The nanobody covered a mostly β-stranded face of its target, a glyoxalase, where aromatic and aliphatic side chains lay among a few charged ones and short loops. All structures and binding outcomes described here came from computation, and none was measured in a laboratory.

Target sequence: MTDVSLITYTVTDLAAAKRFFGELIGAEPYADMPGYVGYRSGEIEIGLVPNAAKSEPDALPYWTVRDIAASVHALVDAGGTIVQEIRDVGYGLLVASVQDPNGAIVGLRQPPG

Starting nanobody: QVQLQESGGGLVQAGGSLRLSCAASGNIESILAMGWYRQAPGKEREFVAAIHWLGFTFYADSVKGRFTISRDNAKNTVYLQMNSLKPEDTAVYYCASGSPSYWGQGTQVTVSS

Residues are numbered sequentially along each chain, not by an antibody scheme. At the start, the binder's CDR1 met target Y36 and Y91, its CDR2 reached from target P34 and V49 to R87 and V95, and its CDR3 touched target A31 and D32. Framework residues added hydrogen bonds to the backbone of target D88, V89 and Y91. Each trial altered the current lead, initially this design, and was compared with it.

Trial 1 combined L54P in CDR2 with G98S in CDR3, and the design ranked lower. Binder L54 had made a backbone hydrogen bond with target R87, while G98 only grazed target Y30 through M33. The variant could not be placed reliably. Proline restricts the backbone and lacks an amide hydrogen, so it may have disturbed CDR2, but neither change was tested alone.

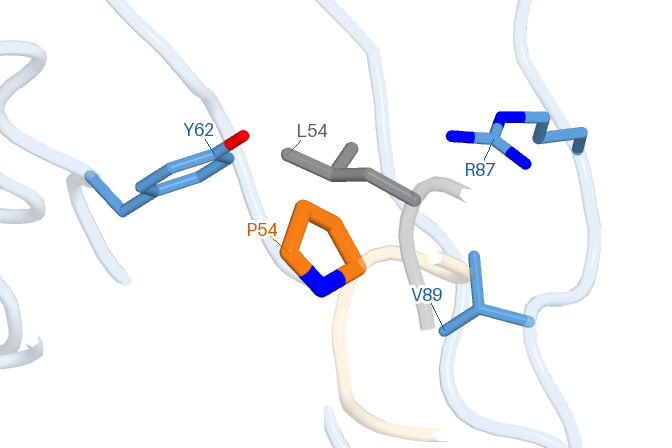
L54P near target Y62, R87 and V89, with the old side chain in gray, the new one in orange and target residues in blue. The close-ups each come from a single predicted structure, whose polar contacts are dashed; a bond that most other predictions lack is treated as absent in the text.

Trial 2 paired L32R in CDR1 with H52N in CDR2, and computed binding went up. Binder L32 had hardly reached target Y30; arginine lay against target Y36 and formed a salt bridge with E45, despite the like charge of R109 nearby. Binder N52 traded histidine's contacts with target Y36 and V49 for contact with G35 and a hydrogen bond to its backbone, while binder L54 picked up V49. Either new polar interaction could have helped. Both changes entered the current lead.

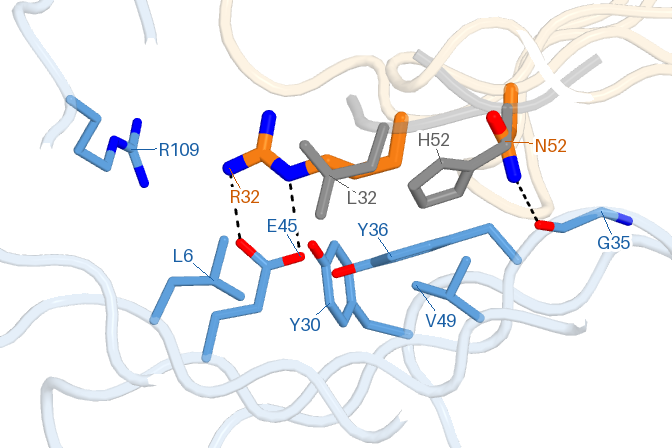
L32R and H52N with target Y30, G35, Y36, E45, V49 and R109.

In trial 3, A33V in CDR1 was predicted to stabilize the complex. Alanine had rested on target M33, whereas valine reached both M33 and Y36. Its extra methyl groups probably filled space between these hydrophobic side chains. Binder R32 also gained target Y30, although N76 lost its hydrogen bond to the backbone of target Y91. The change was carried forward.

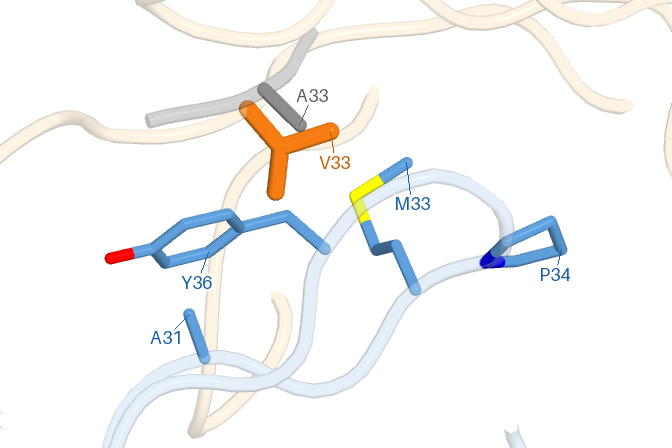
A33V beside target A31, M33, P34 and Y36.

Trial 4 made S101T in CDR3, and predicted binding stayed about the same. Neither side chain held a steady contact with the target, so the added methyl had little to act on. Binder A24 and S25 gained backbone hydrogen bonds with target Y91 as other contacts disappeared, with no net benefit. Serine stayed.

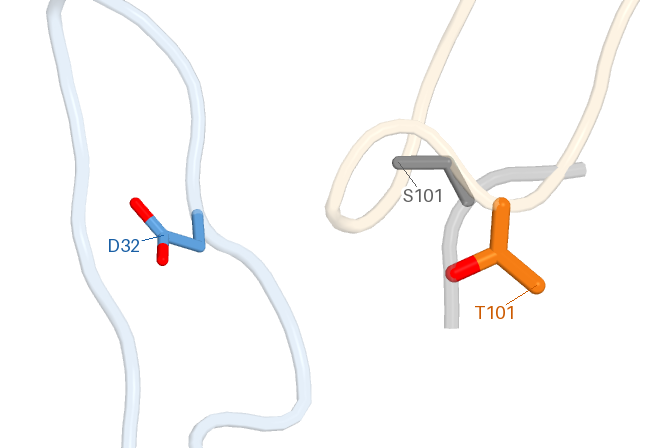
S101T with target D32.

With L54V and F56I in CDR2, trial 5 underperformed in silico. Binder V54 kept the backbone hydrogen bond with target R87 but no longer reached V49, and I56 only brushed V49, where phenylalanine had sat firmly. These shorter, β-branched side chains seemed to leave that hydrophobic spot poorly covered, and the pair was dropped.

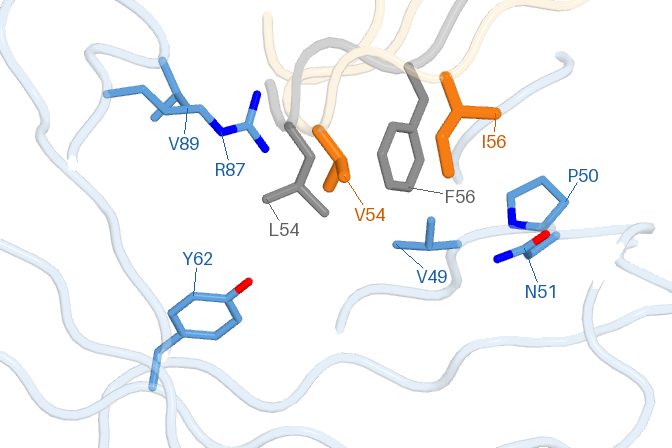
L54V and F56I around target V49, P50, Y62 and R87.

Trial 6 introduced G98P in CDR3 and ranked level with the current lead. Where glycine had made only glancing contact, proline settled against target Y30 and A31 and formed a backbone-to-backbone hydrogen bond with D32. Neighboring binder S99 lost target A31, which may have offset the gain. Glycine was retained.

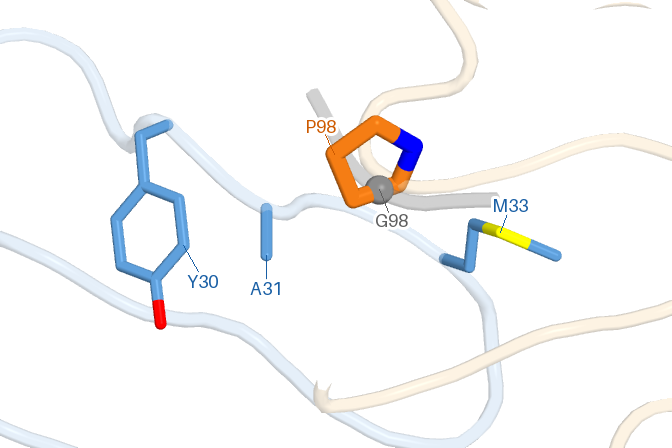
G98P next to target Y30, A31 and M33.

R32K in CDR1, in trial 7, left computed binding essentially unchanged. Lysine preserved the salt bridge with target E45 and the contact with Y36, remained close to R109, and gave up Y30. A positive charge on a long side chain appeared to matter more than arginine's particular shape. The current lead kept arginine.

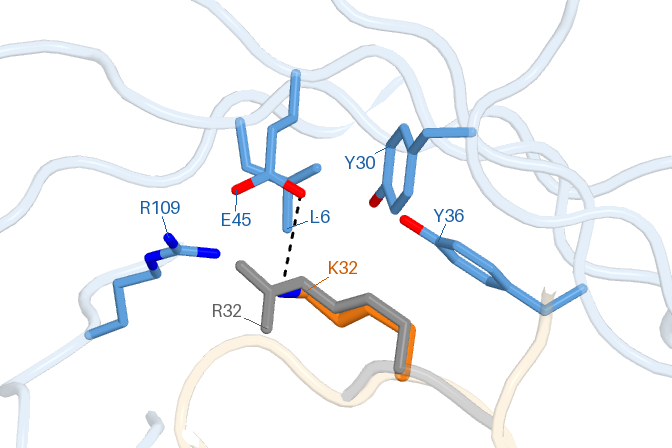
R32K among target Y30, Y36, E45 and R109.

Trial 8 joined R32K to V33I, with no appreciable effect on predicted binding. Lysine behaved as before. Binder I33 added target G35 to valine's contacts with M33 and Y36, while binder W53 lost target L93 and S99 lost D32. Isoleucine evidently fitted but offered no advantage, and neither change was adopted.

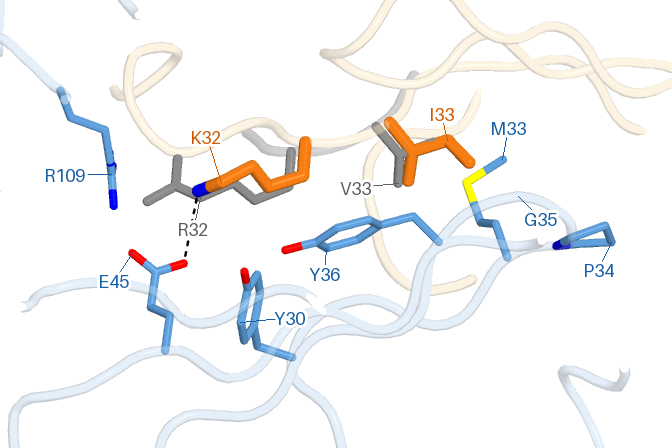
R32K and V33I with target M33, G35, Y36, E45 and R109.

Trial 9 brought A50P in CDR2 together with A96V in CDR3, and predicted binding was weaker. The alanines had been at the margins of target P34 and M33, respectively; proline now met target G35 and valine met M33. However, binder W53, F56 and F58 lost their respective contacts with target L93, V49 and G35. The new side chains may have displaced the CDR2 aromatics, and both were discarded.

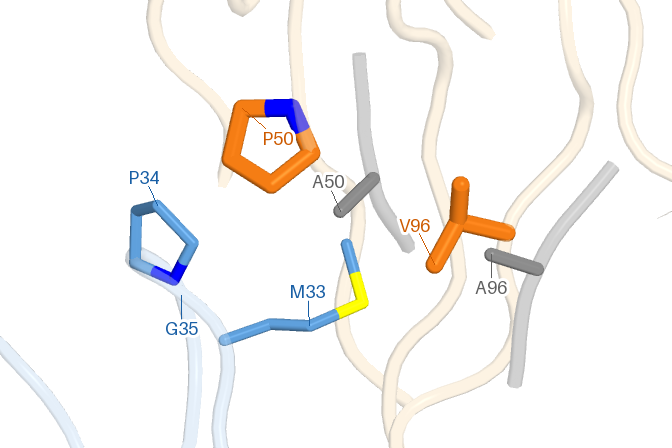
A50P and A96V facing target M33, P34 and G35.

In trial 10, G35F in CDR1 and A50V in CDR2 were predicted to destabilize the complex severely. Binder G35 and A50 had only skimmed target M33 and P34, and with both enlarged, no dependable binding arrangement emerged. Their light contacts may have reflected tight space rather than room to fill. The small residues stayed.

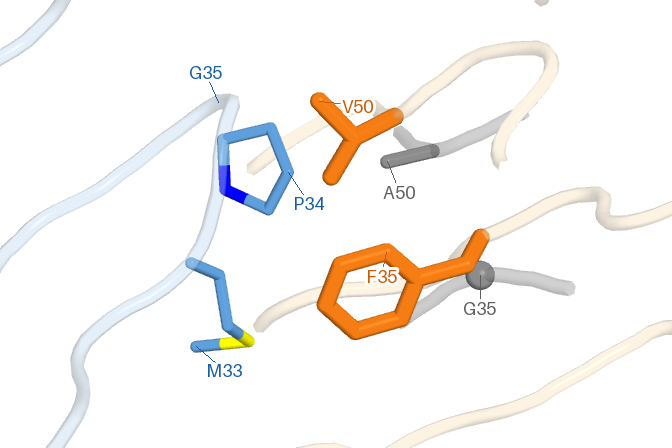
A50V and G35F near target M33, P34 and G35.

Trial 11 carried I28L in CDR1 and W53V in CDR2, and it ranked lower. Binder W53 had spread across target L6, Y36, Y62, V89, L93 and V95 and hydrogen-bonded to Y36. Valine, much smaller and without a side-chain donor, retained only nonpolar contact with Y36. Losing the indole was the likelier cause, but binder L28 also largely let go of target Y91, so the cost could not be assigned. Neither was kept.

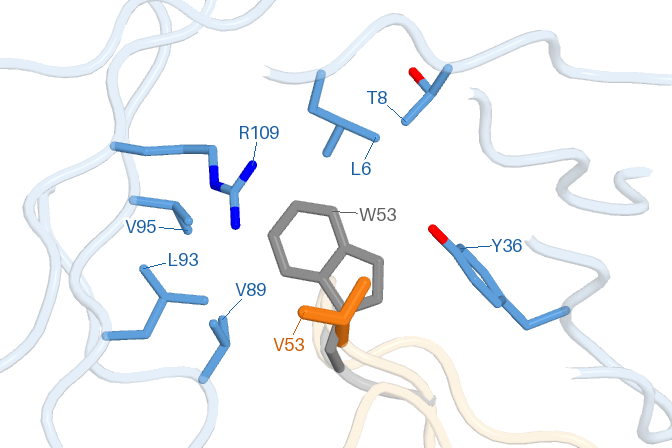
W53V amid target L6, Y36, V89, L93 and V95.

Trial 12 tested G35L in CDR1 alone, and computed binding fell sharply. Binder G35 had been just within reach of target M33; with leucine, the complex could not be modelled with confidence. As with phenylalanine, bulk here probably crowded the interface or the nanobody's own fold. This change also showed that enlarging position 35 was enough for a large predicted loss without A50V. Glycine remained.

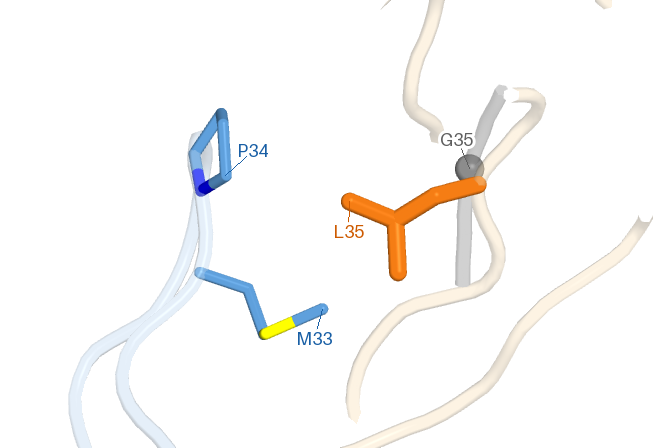
G35L close to target M33 and P34.

F56R in CDR2 performed about as well in silico as the current lead in trial 13. Arginine lay against target V49 as phenylalanine had, presumably using the hydrocarbon part of its side chain. The position therefore seemed to need reach more than an aromatic ring. With nothing gained overall, phenylalanine stayed.

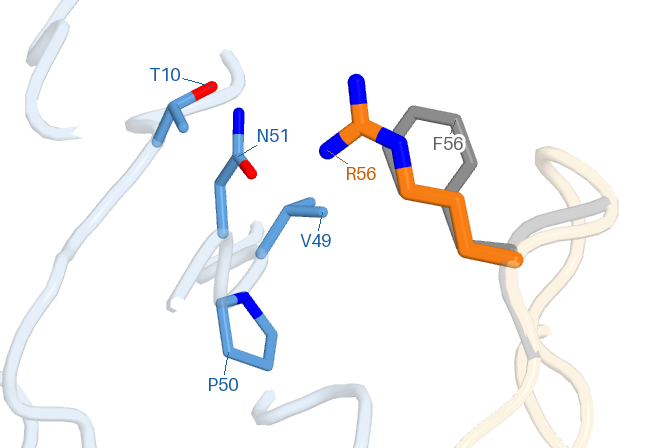
F56R beside target T10, V49, P50 and N51.

Trial 14 coupled V33L in CDR1 with F56H in CDR2, and the variant underperformed in silico. Binder L33 added target A31 and D32 to its contacts, but neighboring R32 came away from target Y30 and Y36. The more polar H56 scarcely reached target V49. Either loss could have contributed, and a new salt bridge from binder E29 to target R40 did not compensate. Both changes were set aside.

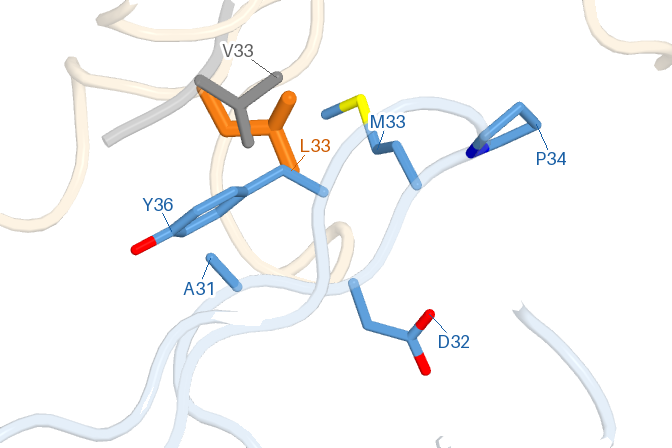
V33L with target A31, D32, M33 and Y36.

For trial 15, I31L and M34I in CDR1, predicted binding was stronger. Binder L31 rested on target Y91 as isoleucine had, and position 34 still hardly touched the target. Elsewhere, binder A24 regained a backbone hydrogen bond with target Y91, and E29 gained contact with target Y30 and a salt bridge with R40, while some other contacts were lost. The pair may have reshaped CDR1, although similar gains had not helped in trials 4 and 14, so the contacts did not fully explain the result. Both changes joined the current lead.

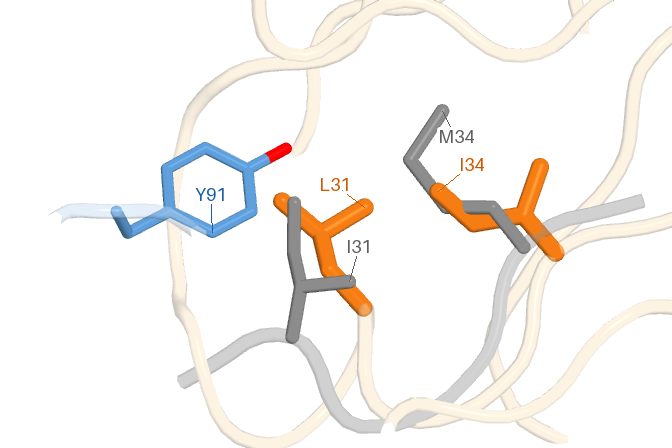
I31L and M34I near target Y91.

Trial 16 made F58Y in CDR2 and P100E in CDR3, and the ranking hardly moved. Binder Y58 kept the ring's contacts with target G35 and P50 and added a hydrogen bond to the P50 backbone. Binder E100 lost proline's close fit against target M33. A gain and a loss may have cancelled, and the pair was not taken forward.

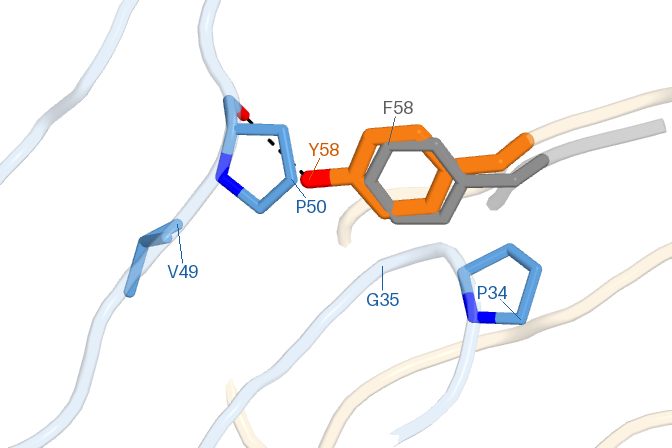
F58Y alongside target P34, G35, V49 and P50.

In trial 17, S97N in CDR3 was predicted to destabilize the complex. Neither residue did more than brush the target around M33. Yet binder W53 lost its hydrogen bond to target Y36, S99 lost target D32, and P100 lost target M33. The larger amide probably acted indirectly by shifting CDR3, and serine was kept.

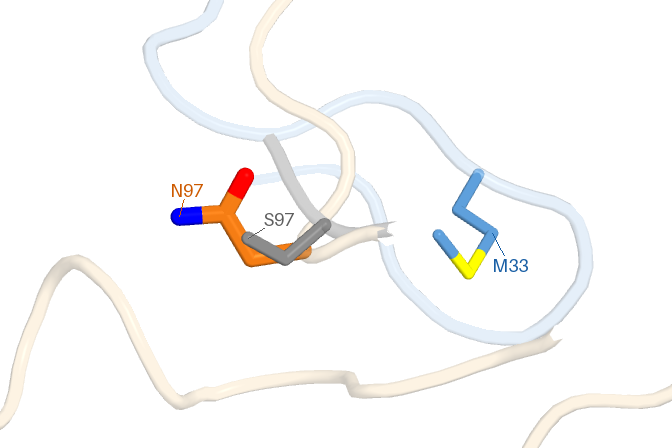
S97N near target M33.

Trial 18 combined P100L and S101D in CDR3, and predicted binding was far weaker. Leucine still met target M33, and position 101 still had no steady partner. Binder S99 lost target D32 and E29 lost E45, but these shifts did not account for so large a drop. A looser loop without proline, or an added negative charge in the vicinity of target D32, might have contributed. Both changes were rejected.

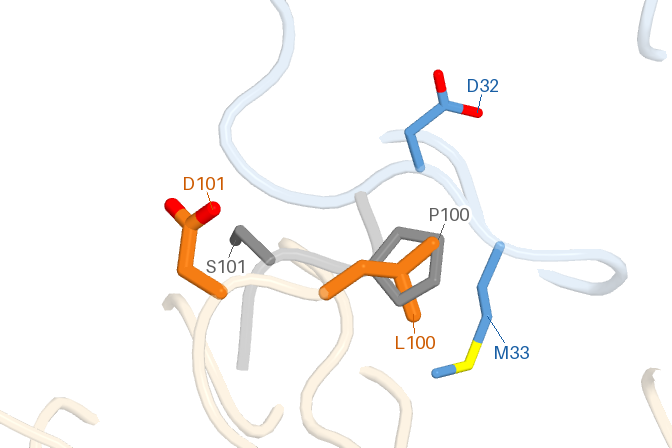
P100L and S101D with target D32 and M33.

The best design overall came from trial 15 and carried I31L, L32R, A33V, M34I and H52N. It ranked far higher than the starting nanobody, and its interface was predicted with confidence.

Final sequence: QVQLQESGGGLVQAGGSLRLSCAASGNIESLRVIGWYRQAPGKEREFVAAINWLGFTFYADSVKGRFTISRDNAKNTVYLQMNSLKPEDTAVYYCASGSPSYWGQGTQVTVSS

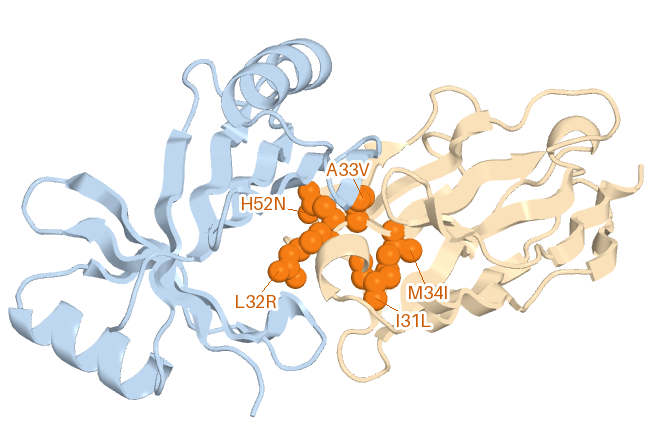
The whole final complex, with the target in pale blue, the binder in pale orange and side chains that differ from the start as orange spheres.

On this target, the predictions favored close coverage of M33 and Y36. At binder position 33, valine supplied it and gave the only improvement traced to a single change; isoleucine was tolerated. Position 32 suited arginine or lysine, able to lie along target Y36 and pair with E45. The favored design also had asparagine at 52 to bond with the target G35 backbone, and tryptophan at 53 spanning target L6, Y36, Y62 and V89. Target V49 was best served by leucine at 54 and phenylalanine or arginine at 56, with an aromatic ring at 58 over target P50. Binder I28 and L31 flanked target Y91, with I34 accompanying L31, while E29 paired with target R40 and framework residues bonded to the backbone of that same Y91 loop.

The predictions argued most clearly against bulk at binder position 35, and also against asparagine at 97. Paired changes suggested caution with proline at 50 or 54, a small residue at 53, side chains at 54 and 56 that fell short of target V49, and P100L together with S101D. Extra contacts alone were a poor guide, since several designs that gained them ranked no higher when existing ones were lost.